# Fitting an antibody to a Phytoplasma DUF2963 domain-containing protein

This site on the DUF2963 domain-containing protein from Phytoplasma poses a mixed chemical problem. Its strands expose isoleucines and a tyrosine, while nearby lysines and acidic residues need water or polar partners. A binder must cover the greasy surface without stranding those charges.

Target sequence: MTKKIMYKADDKTIDFIVEYNDKGQRIKEIDYKPDGKTIHYISEFNDKGQKIKEITYYPNGKTIHYISEFNDKGQMIKEIFYCIDGETIDCIEEFNDKGRIIKKIIYRYENKN

Starting antibody Fv: VH: EVQLEQSGAELMKPGASVKISCKATGYTFTDNPIEWIKQRPGHSLEWIGEIRLSNGNTYYNEKVKGKVTFTADASSNTAYMQLSSLTSEDSAVYYCARFHEGSIYWGQGTTLTVSS VL: DIELTQSPATLSVTPGDSVSLSCRASQSVIDILHWYQQKSHESPRLLIKYASLSDSGIPSRFSGSGSGTDFTLSINSVETEDFGVYFCQQRLIRPKTFGGGTKLDIK

Folding the sequences together gives this model.
């Protein structure tokens, strides 16, 4: 597995990091916010170079906000949104092969103790 | 670096009570509960319940209601589990655990032996 | 309570084999399903979180799949260090129950 760090124009602020398998195919990418320190999202790819998952973080760069799933044609099929605690489900959206929402489940009221 | 450090092994007689501690270190702030898990030798993991250190709120698995009591000392980042009226069924390893920033951290476990 | 049923209870394999371990929930846990490895005399180690995401430092031969009620942990080309017990846990609804475990024996 090989890892490459890509920098912004200043040559010291991280823009994104890419990981490759032994065949030189991209398998993971970590994209940072402008500060080069806070994770914005992480993408995962199959052995055909297609995105299969994307993990998007809340502004703190540490708590997962939502996870997006993609089919083998690069189309989003599902998104699961989490509350700030990282474990309570906020809502779920599912999409058809034309990019339209076919199901949305809203999980209201995770009362805080 | 987040760590959960538990108190040492206990050898107890039936009918006694014991208090096991779990101290969180590595962060000064956390809102995620400390959780307790029981594992008897050769058995699966049994989720006992949890306590939120910031407000002392608890949740107990119904299976252990009346057997365990959780307390917390927020100033020392320490959770406690007290087991009462000990029997041989309480002999197990007890873990504390906590979800934090997308991962789950486990204490080293506390072995409780209850022997007649 | 959400019951998690793991199968098989024990799985004996030769190093280099690929295996799949099953975890079935009594009701949907969406993707709030995690997989742990426990070696003898150790605390559990998180392997897979949110059904399919690897925890930091987990070998790529471990992968997870599924959503809702049916989940699979896959180990591609089992190594001798993979010996141990594997547990699934749902954390959607309290109590945050565990499965009964699958023991992986290496021959």
């Amino acid at each position: 597995m090989t890892k490459k760090i890509m920098y912004k124009a200043d040559d010291k602020t991280i823009d994104f990091i890419v990981e490759y398998n032994d065949k030189g195919q991209r398998i993971k990418e970590i994209d940072y916010k402008p500060d080069g320190k806070t994770i914005h999202y992480i993408s995962e790819f199959n052995d055909k170079g297609q995105k299969i998952k994307e993990i998007t973080y809340y502004p703190n760069g540490k708590t997962i906000h939502y996870i997006s799933e993609f089919n083998d044609k690069g189309q989003m099929i599902k998104e699961i949104f989490y509350c700030i605690d990282g474990e309570t489900i906020d809502c779920i959206e599912e999409f058809n092969d034309k990019g339209r929402i076919i199901k949305k489940i809203i999980y209201r009221y995770e009362n805080k103790n | 670096e987040v760590q959960l450090e538990q108190s040492g092994a206990e050898l107890m007689k039936p009918g006694a009570s014991v208090k096991i501690s779990c101290k969180a270190t590595g962060y000064t702030f956390t809102d995620n509960p400390i959780e307790w898990i029981k594992q008897r030798p050769g058995h699966s993991l049994e989720w006992i319940g949890e306590i939120r250190l910031s407000n002392g709120n608890t949740y107990y698995n119904e299976k252990v209601k009346g057997k365990v009591t959780f307390t917390a000392d927020a100033s020392s980042n320490t959770a406690y589990m007290q087991l009462s009226s000990l029997t041989s069924e309480d002999s197990a390893v007890y873990y504390c655990a906590r979800f934090h920033e997308g991962s789950i951290y486990w204490g080293q476990g506390t072995t409780l032996t209850v022997s007649s | 309570d959400i019951e998690l049923t793991q199968s098989p209870a024990t799985l004996s394999v030769t190093p280099g084999d690929s295996v799949s371990l099953s975890c079935r929930a009594s009701q949907s846990v969406i993707d709030i399903l995690h997989w742990y490895q426990q070696k003898s005399h150790e605390s559990p180690r998180l392997l897979i979180k949110y059904a399919s995401l690897s925890d930091s430092g987990i070998p790529s031969r471990f992968s997870g799949s599924g959503s809702g009620t049916d989940f699979t942990l896959s180990i591609n080309s089992v190594e001798t260090e993979d010996f141990g017990v594997y547990f699934c846990q749902q954390r959607l609804i309290r109590p945050k129950t565990f499965g009964g475990g699958t023991k992986l024996d290496i021959k």

HC and LC denote the antibody's heavy and light chains, each numbered sequentially. All structures and changes in binding are computed, not measured. Each trial mutates the baseline, the best design so far.

## Trial 1: LC S to G at position 52 and L to I at position 92

LC S52 hydrogen-bonds to target K53, while LC L92 grazes target I89. With both replaced, predicted binding is reduced.

Glycine lacks the bonding hydroxyl, LC I92 finds no steady partner, and HC N55 and N57 lose target N113. The missing hydrogen bonds plausibly contribute.

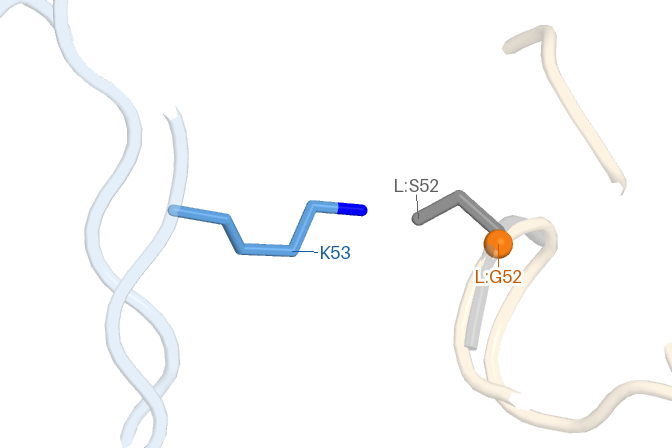
LC S to G at position 52 beside target K53, with the old side chain gray, the new orange and target residues blue. Each close-up shows one of several predicted models, with close polar atoms joined by dashes; the text goes by what most predictions agree on, which may be fewer bonds.

## Trial 2: LC L to K at position 92 and K to A at position 96

LC L92 and K96 only brush target I89 and E87, respectively. The variant comes out far behind in the prediction.

No reliable pose emerges. Moving positive charge away from an acid and toward a hydrocarbon may be costly.

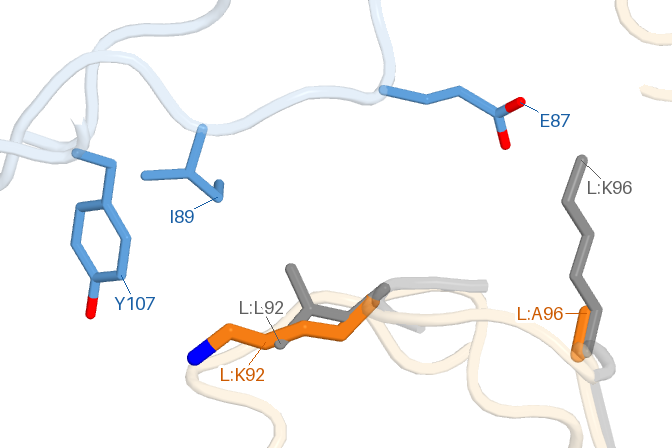
Both LC mutations, overlaid on the baseline pose near target E87 and I89.

## Trial 3: HC E to Q at position 101; LC H to R at position 34 and R to Y at position 91

HC E101 forms a salt bridge with target K62. LC R91 forms another with target E87, which LC H34 lightly touches. These mutations are predicted to diminish binding sharply.

The new contacts are uncertain, but neutral replacements cannot preserve the original bridges, a likely penalty.

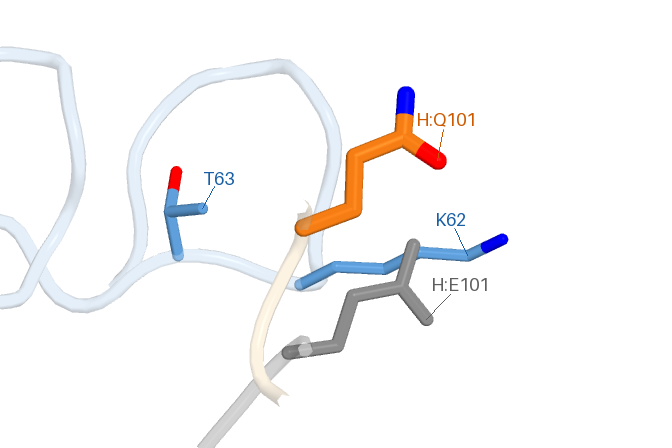
HC E to Q at position 101 near target K62 and T63.

## Trial 4: LC I to L at position 30 and S to R at position 52

LC I30 rests against target I89, I92 and Y107, and LC S52 bonds to target K53. Predicted binding is greatly reduced.

The antibody cannot be placed confidently. Arginine may repel target K53, and leucine may fit the hydrophobic patch less well.

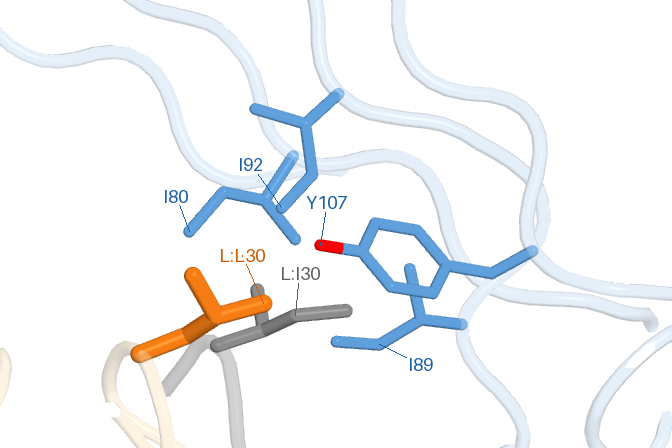
LC I to L at position 30 among target I89, I92 and Y107.

## Trial 5: HC N to H at position 57

HC N57 lies against the target's terminal N113. Histidine here is predicted to destabilize the complex severely.

No dependable structure results. The ring may be too bulky, though the original contact hardly explains so large an effect.

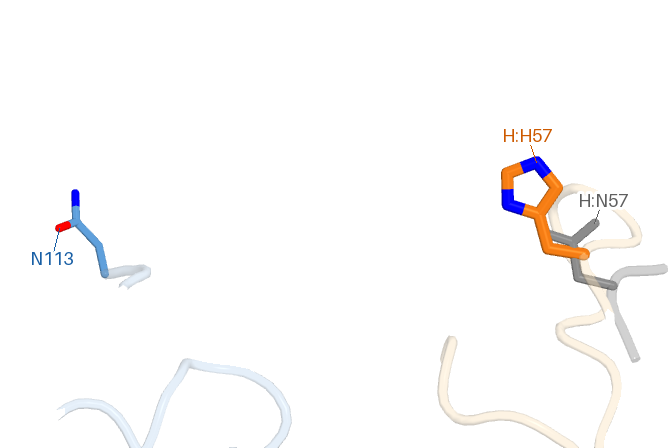
HC N to H at position 57 beside target N113.

## Trial 6: LC R to K at position 91

LC R91 pairs with the charge of target E87. With lysine, predicted binding is improved, and this variant becomes the baseline.

The salt bridge persists, and HC N32 gains hydrogen bonds to target E87 and the D85 backbone. HC N55 and N57 release target N113, and LC Y50 leaves target I67. The slimmer cation may let the acidic loop settle against the HC.

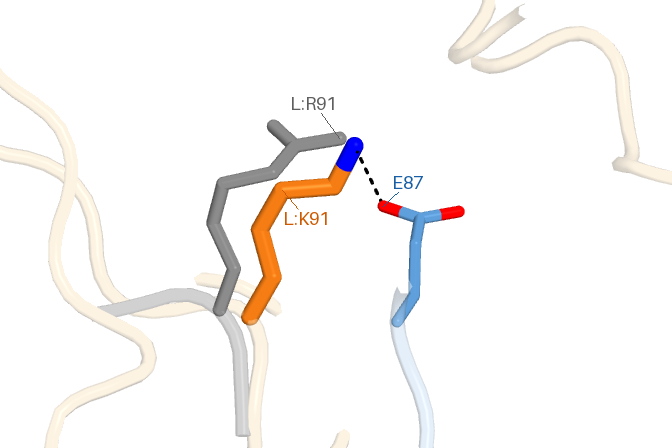
LC R to K at position 91 beside target E87.

## Trial 7: HC N to H at position 32

HC N32 now hydrogen-bonds to target E87 and the D85 backbone. Histidine falls far behind in the prediction.

Its pose is unresolved. A rigid ring probably cannot reproduce the small amide's bonding geometry.

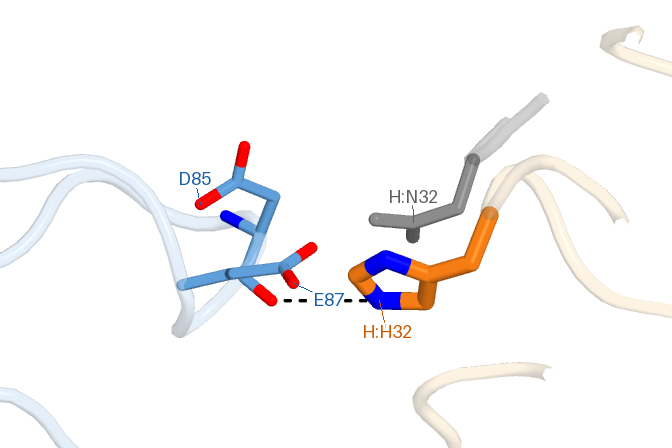
HC N to H at position 32 near target D85 and E87.

## Trial 8: HC N to D at position 55; LC D to E at position 31 and R to P at position 94

LC D31 touches and hydrogen-bonds to target Y82, while HC N55 and LC R94 lack steady partners. Predicted binding is strongly reduced.

No convincing arrangement appears. The longer acid may misalign the bond, or proline may distort its loop.

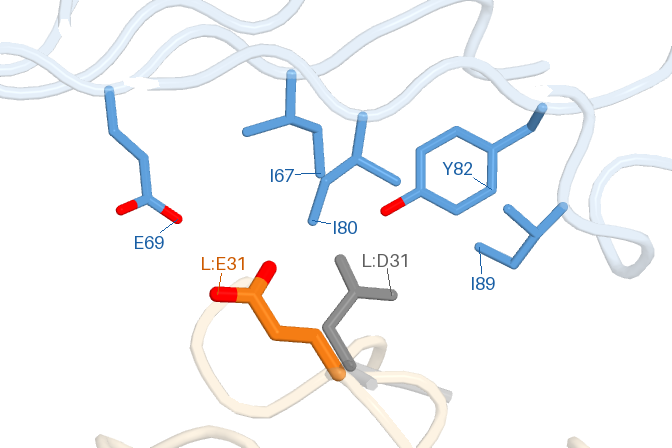
LC D to E at position 31, overlaid on the baseline pose near target I80 and Y82.

## Trial 9: HC E to D at position 101

HC E101 lies along target K62 and forms a salt bridge with it. Predicted binding is essentially unchanged, so the baseline keeps glutamate.

Aspartate retains the packing but loses the bridge, while LC Y50 regains target I67. These effects may offset each other.

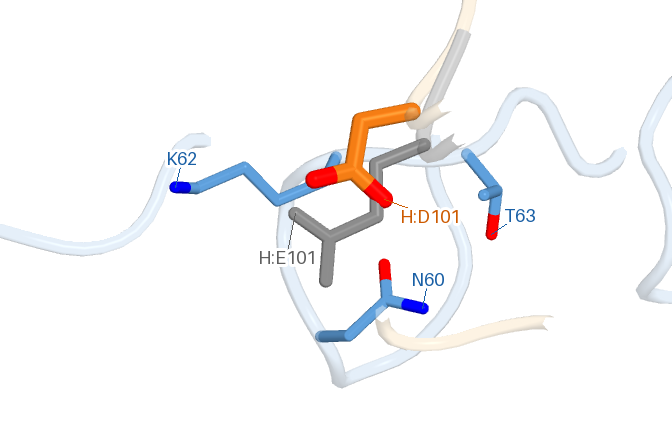
HC E to D at position 101 near target K62.

## Trial 10: HC F to W at position 99

HC F99 covers target D85, G86 and E87. Tryptophan is predicted to diminish binding.

It keeps target G86 and E87 but loses D85, suggesting that the larger ring sits less snugly on this turn.

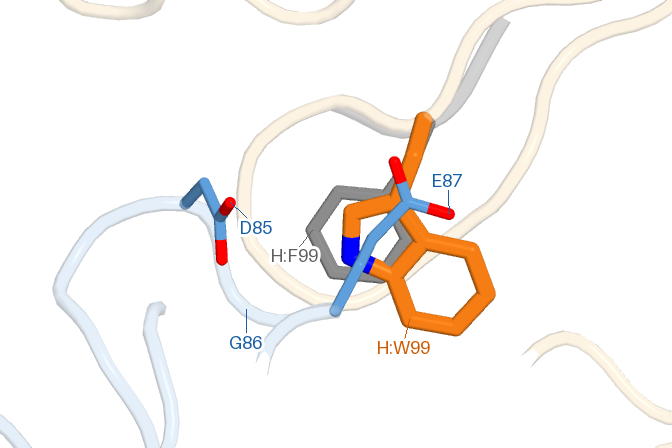
HC F to W at position 99 against target D85, G86 and E87.

## Trial 11: HC T to D at position 28 and H to Y at position 100; LC D to I at position 31

Of these residues, only LC D31 steadily engages the target, bonding to Y82. The combination comes out far behind in the prediction.

LC I31 touches target I80 instead, and neither new HC residue finds a partner. Losing the hydrogen bond is a likely cause, though it is not isolated.

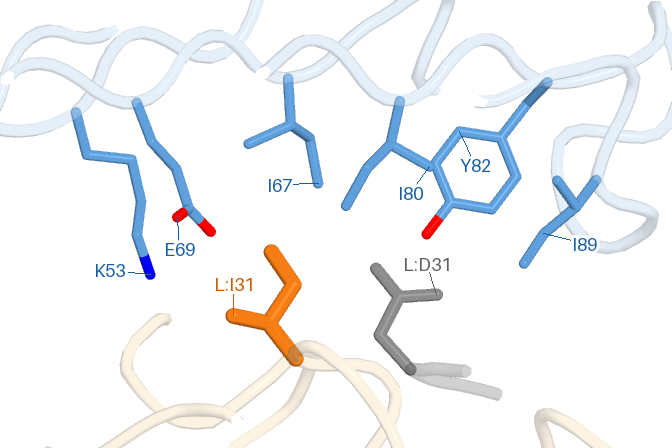
LC D to I at position 31 near target I80 and Y82.

## Trial 12: LC L to I at positions 53 and 92

LC L53 contacts target I55, and LC L92 skims target I89. The pair is predicted to stabilize the complex, and both mutations enter the baseline.

LC I53 reaches target I67 as well as I55, while LC I92 settles against target I89. Branching nearer the backbone may suit this surface, but neither mutation earns the credit alone.

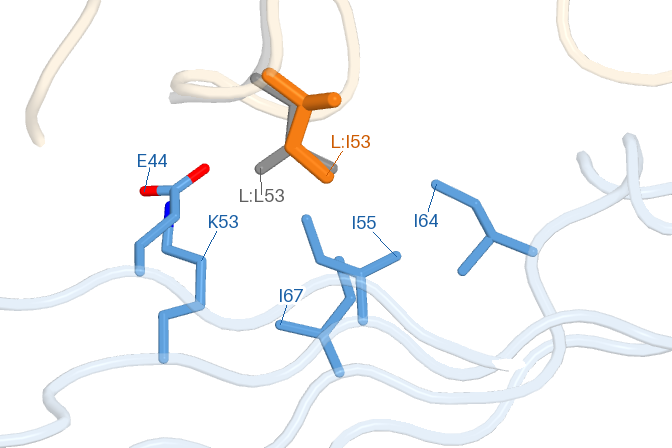
LC L to I at position 53 near target I55 and I67.

## Trial 13: HC F to W at position 99; LC I to M at position 30 and D to S at position 31

HC F99 covers the target's acidic turn, LC I30 meets target I89, I92 and Y107, and LC D31 bonds to target Y82. Predicted binding is sharply reduced.

There is no trustworthy pose. Tryptophan is already unfavorable alone, and disturbing the neighboring LC contacts probably compounds the loss.

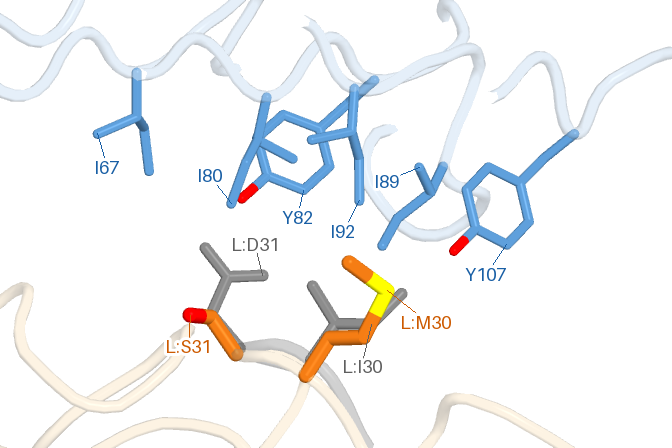
Both LC mutations, overlaid on the baseline pose near target Y82, I89 and Y107.

## Trial 14: HC N to D at position 57 and S to T at position 103; LC I to L at position 32

LC I32 nestles against target Y82 and I89, while neither HC residue makes lasting contact. Together the mutations are predicted to boost binding, and all join the baseline.

Leucine keeps the same partners and the HC positions remain unengaged, so the contacts do not explain the gain.

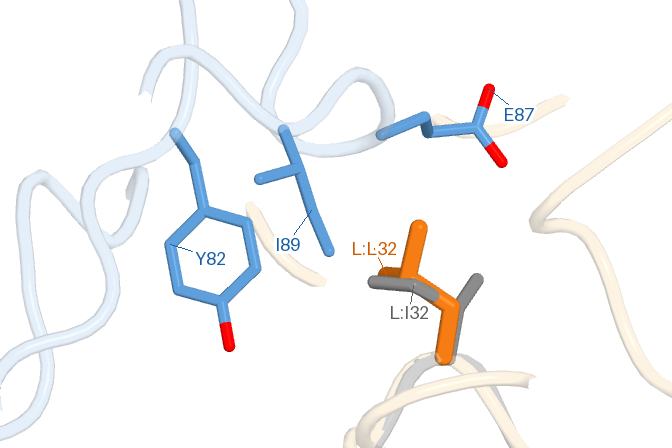
LC I to L at position 32 beside target Y82 and I89.

## Trial 15: LC D to I at position 31, K to R at position 91 and R to P at position 94

LC D31 touches target I80 and bonds to Y82, LC K91 pairs with target E87, and LC R94 has no steady partner. This set is predicted to destabilize the complex greatly.

Placement is uncertain. Removing the hydrogen bond and reversing the favorable lysine mutation may both contribute.

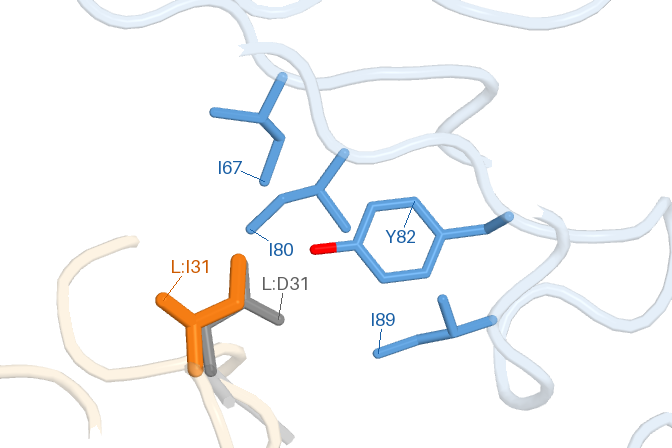
LC D to I at position 31, overlaid on the baseline pose near target I80 and Y82.

## Trial 16: LC I to L at position 30

LC I30 spans target I89, I92 and Y107. Leucine comes out behind in the prediction.

It holds both target isoleucines but loses Y107, suggesting that shape matters here even at equal size.

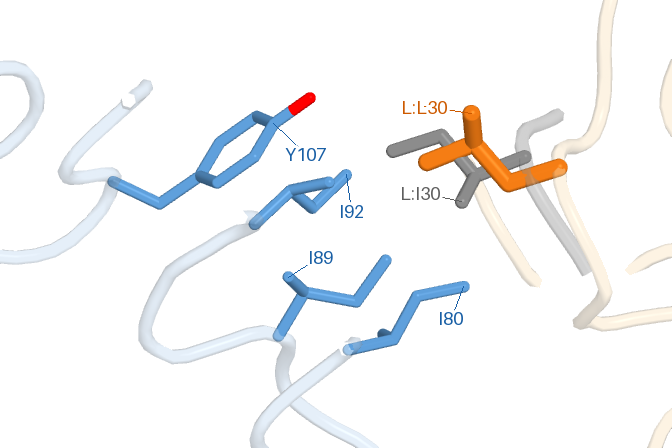
LC I to L at position 30 near target I89, I92 and Y107.

## Trial 17: HC F to Y at position 99; LC D to N at position 31 and L to R at position 32

HC F99 rests on the target's acidic turn, LC D31 engages target I80 and Y82, and LC L32 contacts target Y82 and I89. Predicted binding is drastically reduced.

No clear binding mode remains. Forcing arginine's charge against a hydrophobic patch is one plausible cause.

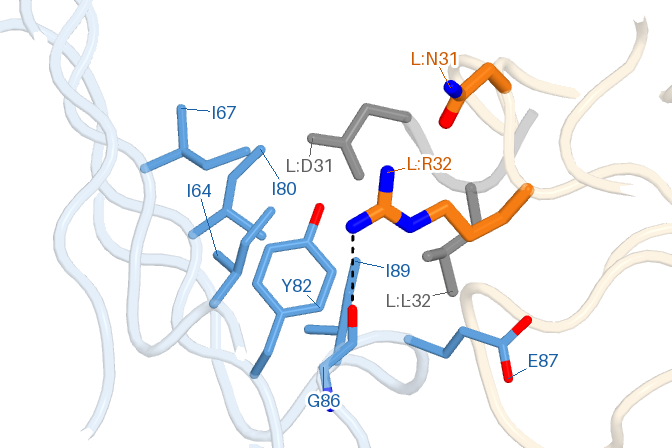
Both LC mutations near target I80, Y82 and I89.

## The resulting design

The best design is the baseline from trial 14: VH: EVQLEQSGAELMKPGASVKISCKATGYTFTDNPIEWIKQRPGHSLEWIGEIRLSNGDTYYNEKVKGKVTFTADASSNTAYMQLSSLTSEDSAVYYCARFHEGTIYWGQGTTLTVSS VL: DIELTQSPATLSVTPGDSVSLSCRASQSVIDLLHWYQQKSHESPRLLIKYASISDSGIPSRFSGSGSGTDFTLSINSVETEDFGVYFCQQKIIRPKTFGGGTKLDIK

It carries HC D57 and T103 with LC L32, I53, K91 and I92. Predicted binding is greatly improved over the start, with moderate confidence in the modelled interface.

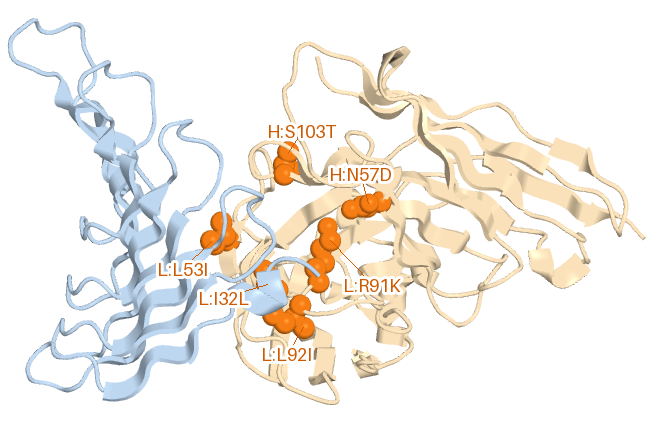
The final complex, with the target pale blue, the binder pale orange and mutated side chains as orange spheres.

## What this target wants

On the hydrophobic face, the predictions favor carefully shaped aliphatic side chains: LC I30 against target I89, I92 and Y107, LC L32 against target Y82 and I89, and LC I53 against target I55 and I67. Aromatic LC Y50, never varied, covers target I64, I67 and Y82 and bonds to the G86 backbone.

Around this face, they favor short polar partners, with LC D31 bonding to target Y82 and LC S52 to target K53, although neither is tested alone. The acidic turn is best served by cationic LC K91, the amide of HC N32 and the ring of HC F99. Target E87 also lies near HC E35, a possible repulsion left untested. Either acid at HC position 101 suits target K62.

The predictions argue against histidine at HC positions 32 and 57, tryptophan at HC position 99 and leucine at LC position 30. More tentatively, they discourage replacing LC D31 or adding positive charge beside the hydrophobic face.